Biochemist: A tyrosine stands out among the hydrophobic side chains and glutamates on the strands of our target, a PqqD family protein from Chloroflexota.

The target sequence is: MTTTQISYKFNAPRMIHETIEKETVVIDTESGVYFSITGCGYLVIQLLDHGVSVPELTARLAAGFGLAPAALSTQLEDFIAQLLAEEMVVPVEDGPGASAELILANGDVYAPPVLEKFTDMHDLLLMDPIHDVSDAGWPHRN

The starting design, a 63-residue minibinder, is: NEEKERIRREYYAIIALKLLLEFIVKEYKENGYPDAEELEYRYNQIKIILEEILEELRERLRQ

The two are predicted to dock like this:
Amino acid sequence: MTTTQISYKFNAPRMIHETIEKETVVIDTESGVYFSITGCGYLVIQLLDHGVSVPELTARLAAGFGLAPAALSTQLEDFIAQLLAEEMVVPVEDGPGASAELILANGDVYAPPVLEKFTDMHDLLLMDPIHDVSDAGWPHRN
Amino acid sequence: NEEKERIRREYYAIIALKLLLEFIVKEYKENGYPDAEELEYRYNQIKIILEEILEELRERLRQ
């Protein structure tokens, strides 16, 4: 019996991410909203780049940290729901099954993924009336 | 603590800015826009400065 399982994939190329020292920053190129992702969230993003279902994501992180899947399943479900609400991931039908390798540093300890949203760049762009007069002759003289 | 949180916000904002600039350069190159090579050259000069600022902010966050 073949079952279709819903997977999620990072919403590229609209959204872009970079990870530095296990912290991931995401920018929504359409709105200028950006996010930080901490805890083990950088590993979640690695898997989402290639597409992954929540059960598979849970199993792989649990195995990587030496935990039972039940120890982190609710946290990962809640995190994915947050990413969906921000349009950072999109549902896709069953992927080809190819998985990114999960890269853990030795001695890594599980920490729940945390998402934080920043709108200060977005709010500045919406409030700036100068954008109507931003031709090339204004800020670049002498 | 409050100063450290401000520095962390600046750190994330600068990373987000770097990502957005890289996206714009990539779009220009992929779409064949005129001056894409000059835009990339100027971005690479700015990137060096941004990476230096990010390293300084990381050092302050470790303190």

How do they meet?

Structural biologist: Every structure and binding effect here is computed, and none is measured. The binder's first helix lies across the strands, with its Ala13 and Ala16 on that tyrosine, target Tyr34. Binder Tyr12, Ile15 and Leu19 cover hydrophobic neighbours, while Arg8, Lys18 and Arg62 pair with target glutamates.

Biochemist: What do K18R and L19M do on that helix?

Structural biologist: Predicted affinity is higher, and this design becomes the current lead. Arg18 keeps the salt bridge to target Glu18, and Met19 covers the same target residues as leucine: Ile16, His17, Glu18, Val25 and Ile27. Binder Arg9 gains a salt bridge to target Glu116, while binder Phe23 leaves target Ile16. Neither edit can be credited alone.

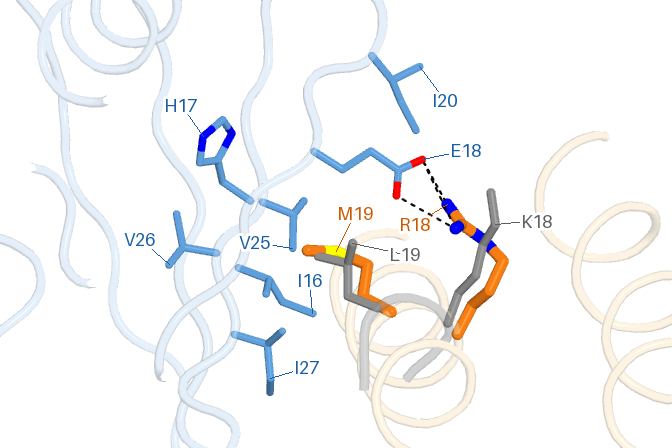
K18R and L19M beside target Ile16, Glu18, Val25 and Ile27, with old side chains gray, new ones orange and target residues blue. In every panel, a dashed line is a polar contact in that particular model; the discussion ignores those that don't recur across predictions.

Biochemist: And A13M with R18Y?

Structural biologist: The modelled interaction gets much weaker. Met13 rests on target Tyr34 as alanine does, but Tyr18 loses the salt bridge to target Glu18 and finds no steady partner. Lost charge, added bulk or both may be responsible.

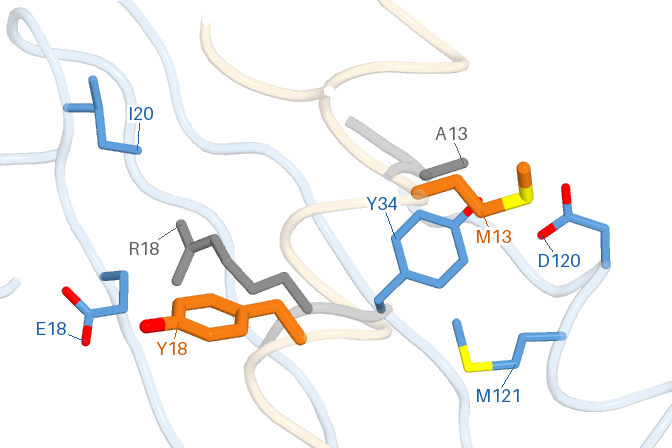
A13M and R18Y with target Glu18, Ile20 and Tyr34.

Biochemist: What about E56I, on the second helix?

Structural biologist: It is expected to reduce affinity. Neither side chain has a steady hold on the target, so the contacts don't explain the drop.

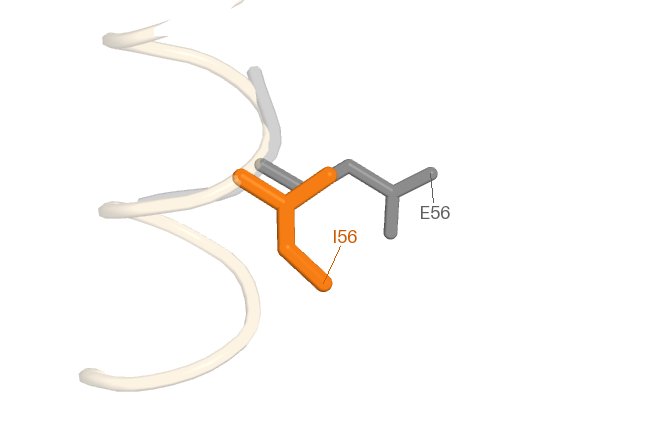
E56I, with no target residue close enough to draw.

Biochemist: How does D35S fare in the binder's loop?

Structural biologist: That design is far less likely to bind, by the model. Position 35 makes no lasting contact either way, yet the binder shifts: its Ile49 meets target Met121, and its Arg62 loses the salt bridge to target Glu21. Aspartate may help set the turn between the helices.

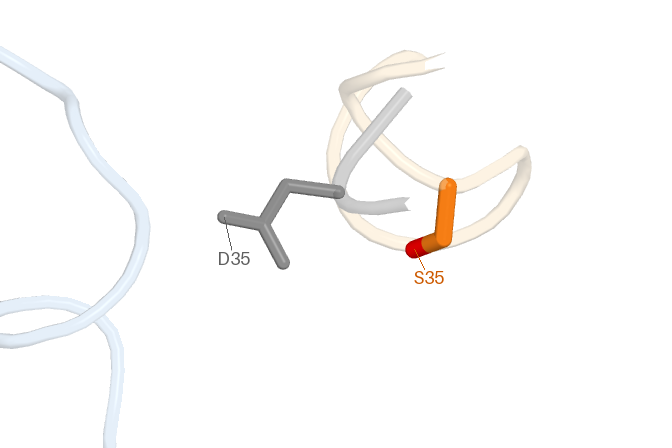
D35S, with the old binder laid onto the new pose.

Biochemist: Back on the first helix, what happens with M19Q?

Structural biologist: Predicted affinity is much lower, and the binder can no longer be placed reliably. Glutamine is about methionine's size, but its polar amide probably suits target Ile16, Val25 and Ile27 poorly, since their side chains offer no hydrogen bonds.

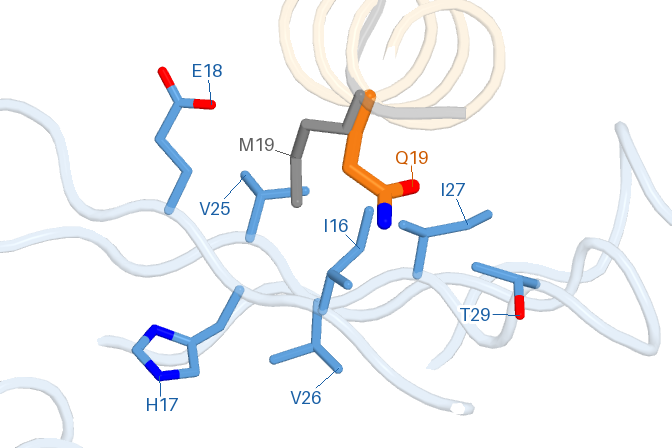
M19Q laid onto the earlier pose, near target Ile16, Val25 and Ile27.

Biochemist: Does Y33L make a difference?

Structural biologist: The modelled interaction is about the same. Neither residue at this loop position engages the target consistently, and the current lead stays.

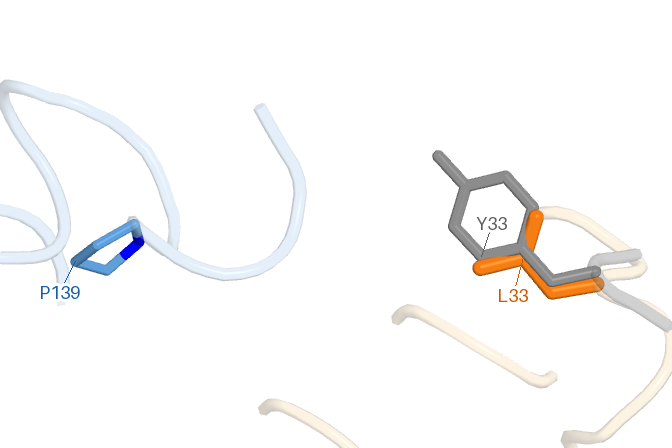
Y33L with target Pro139.

Biochemist: What of R9Q together with Y28F?

Structural biologist: Predicted affinity hardly moves, so neither is kept. Gln9 still lies against target Phe118 but gives up the salt bridge to target Glu116, and binder Arg62 loses its bridge too. Position 28, later in the first helix, has no stable contact before or after. Those two bridges appear dispensable here.

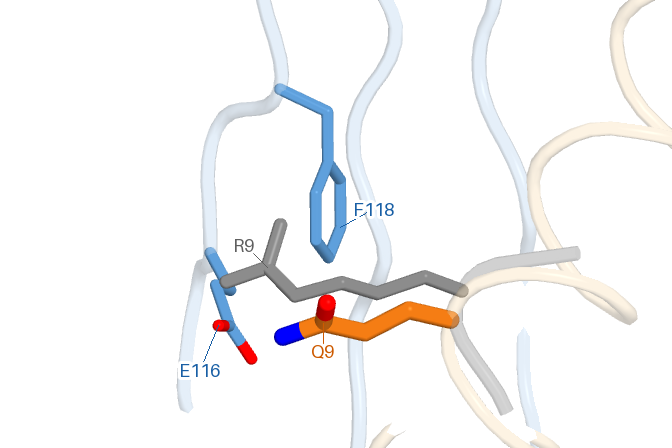
R9Q beside target Glu116 and Phe118.

Biochemist: And L17V?

Structural biologist: Expected affinity is essentially unchanged, and leucine stays. Both side chains only graze target Met121 from the first helix, so there seems little to lose in this pose.

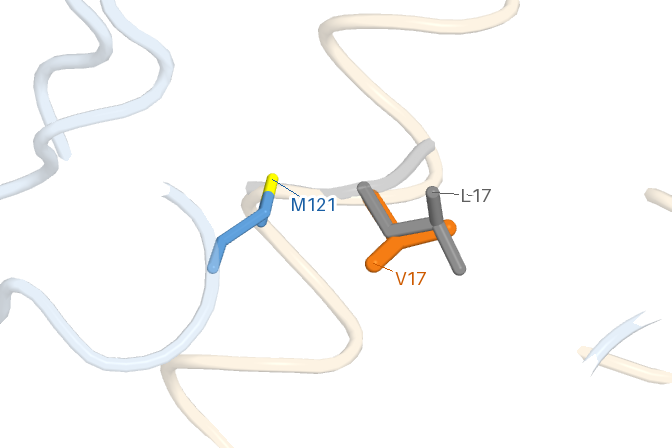
L17V near target Met121.

Biochemist: How about Y12F and L20I?

Structural biologist: Together they are expected to reduce affinity sharply. Without the hydroxyl, Phe12 loses the hydrogen bond to target Glu23, and it also leaves target Phe118. Position 20 trades target Thr29 for Ile27, and binder Ala13 comes off target Tyr34. The missing hydroxyl is a plausible cause, though the pair doesn't isolate it.

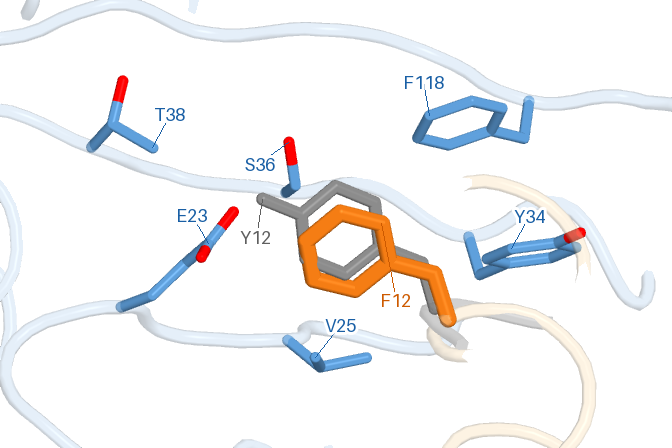
Y12F among target Glu23, Val25, Ser36 and Phe118.

Biochemist: What does M19I give?

Structural biologist: A weaker modelled interaction. Ile19 keeps most of methionine's partners but loses target His17, and binder Arg9 parts from target Glu116. Hydrophobicity alone seems insufficient: a side chain branched next to the backbone may fit this patch less well than flexible methionine.

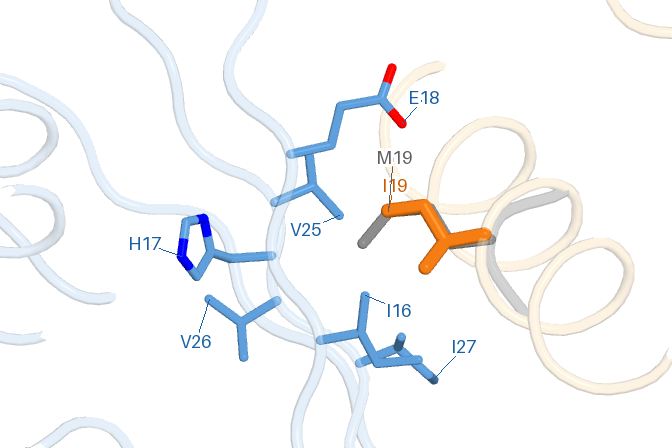
M19I against target Ile16, His17, Val25 and Ile27.

Biochemist: And R9L combined with L17M?

Structural biologist: By the model, this design is about as likely to bind as the current lead, which stays. Leu9 keeps arginine's contact with target Phe118 without the salt bridge, and Met17 merely brushes target Met121, as leucine does. Again the charge at position 9 looks optional.

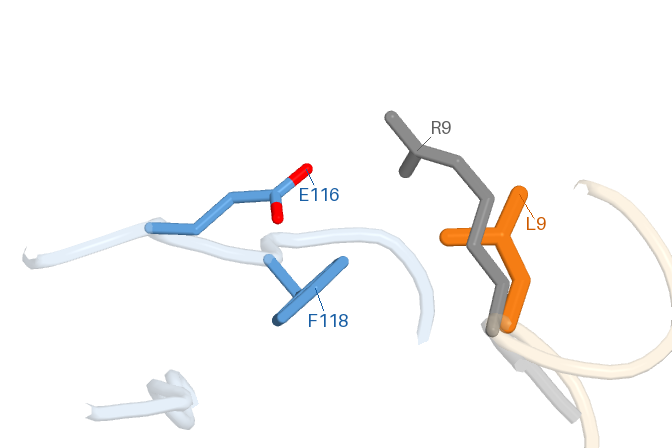
R9L with target Glu116 and Phe118.

Biochemist: What follows from A13E and L20E?

Structural biologist: Predicted affinity falls a long way. Where Ala13 sits on target Tyr34, Glu13 ends up near target Asp120, a like charge. Position 20 moves from target Thr29 to hydrophobic Ile27, and binder Arg9 loses its bridge. Repulsion and a poorly solvated charge could both contribute.

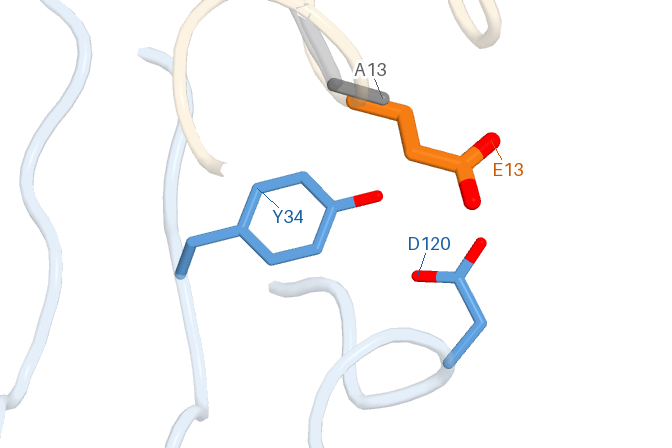
A13E near target Tyr34 and Asp120.

Biochemist: What about A13I with P34H?

Structural biologist: That pair is less likely to bind, by the model. Ile13 still meets target Tyr34, and binder loop position 34 has no steady partner either way, but binder Arg9 separates from target Glu116. Bulk at 13 or the loss of proline's rigidity might be the cost.

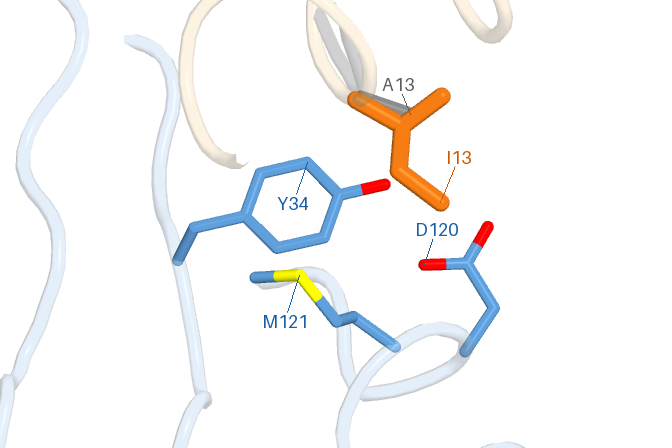
A13I with target Tyr34, Asp120 and Met121.

Biochemist: And M19W plus R58Y?

Structural biologist: The modelled interaction becomes far weaker, with no trustworthy arrangement of the complex. In the current lead, Met19 lies against the target's strands, while Arg58 on the second helix only skims target Ile20 and Glu21. Tryptophan may be too large, but R58Y cannot be excluded.

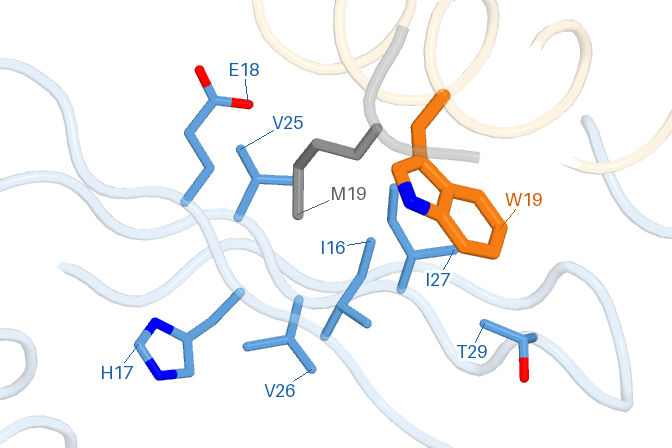
M19W with target Ile16, His17, Val25 and Ile27.

Biochemist: How do A13G and L20Y fare?

Structural biologist: They are expected to enhance affinity, and both enter the current lead. Whereas Leu20 touches target Thr29, Tyr20 lies against target Ile27, Asp28 and Gly32 and hydrogen-bonds to the backbone of Asp28, Gly32 and Val33. Gly13 has only glancing contact with target Tyr34 and Met121, and binder Phe23 regains target Ile16. A ring tipped with a hydroxyl plausibly suits this mix of side chains and exposed backbone, though glycine may contribute.

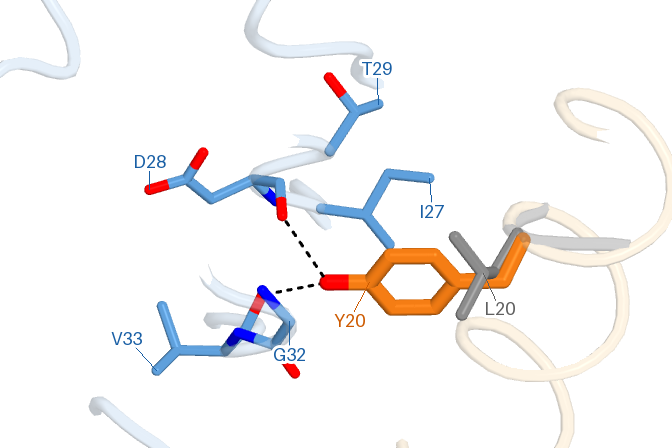
L20Y near target Ile27, Asp28, Gly32 and Val33, with the old binder laid onto the new pose.

Biochemist: From there, what does Y12R do?

Structural biologist: Predicted affinity is lower. Arg12 replaces tyrosine's hydrogen bond to target Glu23 with a salt bridge and adds a hydrogen bond to target Ser36. However, the pose moves and binder Arg9 loses target Glu116. The flat aromatic ring may fit here in a way that extra polar contacts cannot replace.

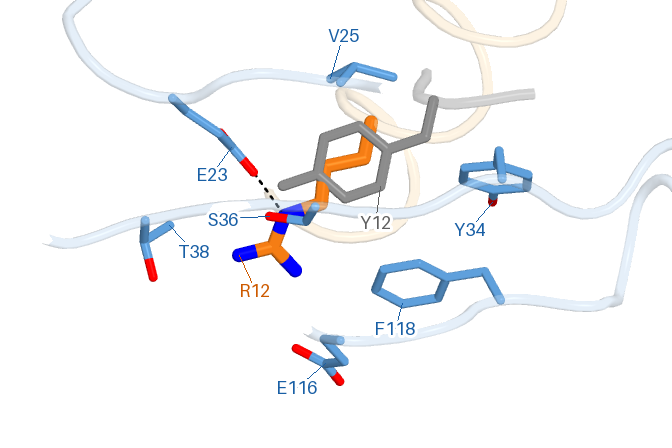
Y12R among target Glu23, Ser36 and Phe118.

Biochemist: And A16L?

Structural biologist: Binding is much less likely, by the model. Leu16 reaches beyond alanine's partner, target Tyr34, to Ile27 and Met121, and the binder is displaced. Its Arg8 loses target Glu23, and its Arg9 switches from target Glu116 to Asp120. Alanine probably lets the helix sit close to the strands.

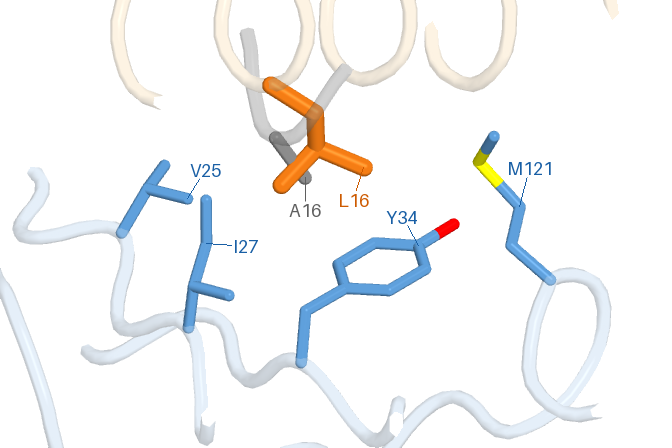
A16L with target Val25, Ile27, Tyr34 and Met121.

Biochemist: What happens with R18K and Y20L, both starting residues?

Structural biologist: The modelled interaction weakens. Leu20 returns to target Thr29, giving up tyrosine's backbone hydrogen bonds, while Lys18 scarcely reaches target Glu18. Binder Arg8 also loses its salt bridge. This supports keeping Arg18 and Tyr20, without separating their effects.

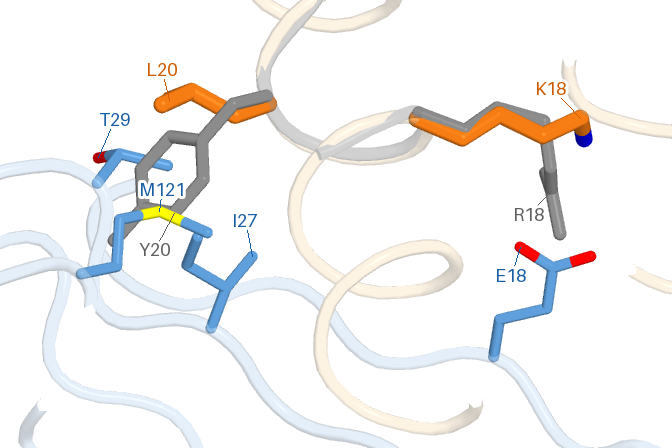
R18K and Y20L near target Glu18, Ile27 and Thr29, with the old binder laid onto the new pose.

Biochemist: What about I46V, on the second helix?

Structural biologist: Predicted affinity rises, making this the current lead. Ile46 has no steady target contact, but in a shifted pose Val46 nestles against target Ile130, Val133 and Trp138. Binder Leu17 also gains target Leu124, Leu125 and Ile130. Burying this second hydrophobic surface probably helps, although why one carbon fewer brings it about is unclear.

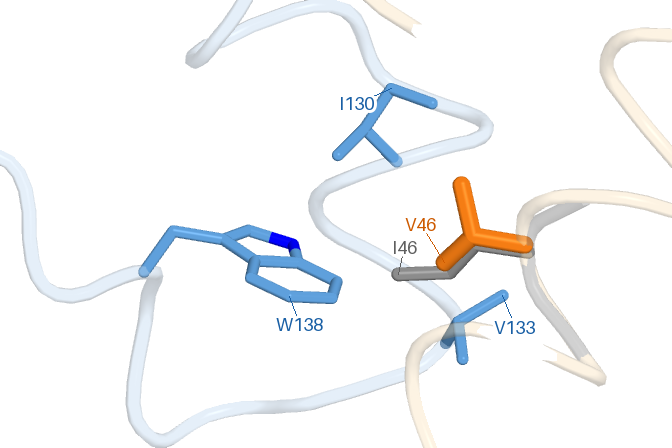
I46V with target Ile130, Val133 and Trp138, with the old binder laid onto the new pose.

Biochemist: Which design comes out best overall?

Structural biologist: That one, carrying A13G, K18R, L19M, L20Y and I46V. Its predicted affinity is far higher than the starting design's, and its interface is modelled with confidence.

Its sequence is: NEEKERIRREYYGIIALRMYLEFIVKEYKENGYPDAEELEYRYNQVKIILEEILEELRERLRQ

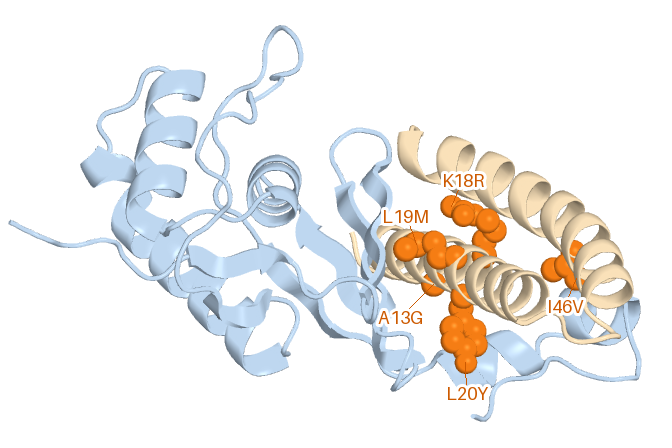
The final complex, with the target pale blue, the binder pale orange and side chains that differ from the start as orange spheres.

Biochemist: So what does this target want from a binder?

Structural biologist: The predictions favor a helix lying close along the strands. On the binder, that means tyrosine at 12 for target Glu23 and Phe118, small residues at 13 and 16 near target Tyr34, arginine at 18 for target Glu18, and flexible, hydrophobic methionine at 19. Tyrosine is favored at 20, though in the final pose it rests on target Ile27 and Met121 without the earlier backbone hydrogen bonds. Position 9 is more tolerant.

They also favor hydrophobic cover for the target's stretch from Met121 to Pro139, supplied by binder Leu17 and Val46, with binder Leu21, Leu39 and Tyr43 around target Trp138. They disfavor bulk at 16, glutamine or isoleucine at 19, and arginine at 12. Larger residues at 13, glutamate at 13 and 20, phenylalanine at 12 and tryptophan at 19 look risky too, on the evidence of paired edits. Binder Asp35 and Glu56 are worth keeping, even without steady target contacts.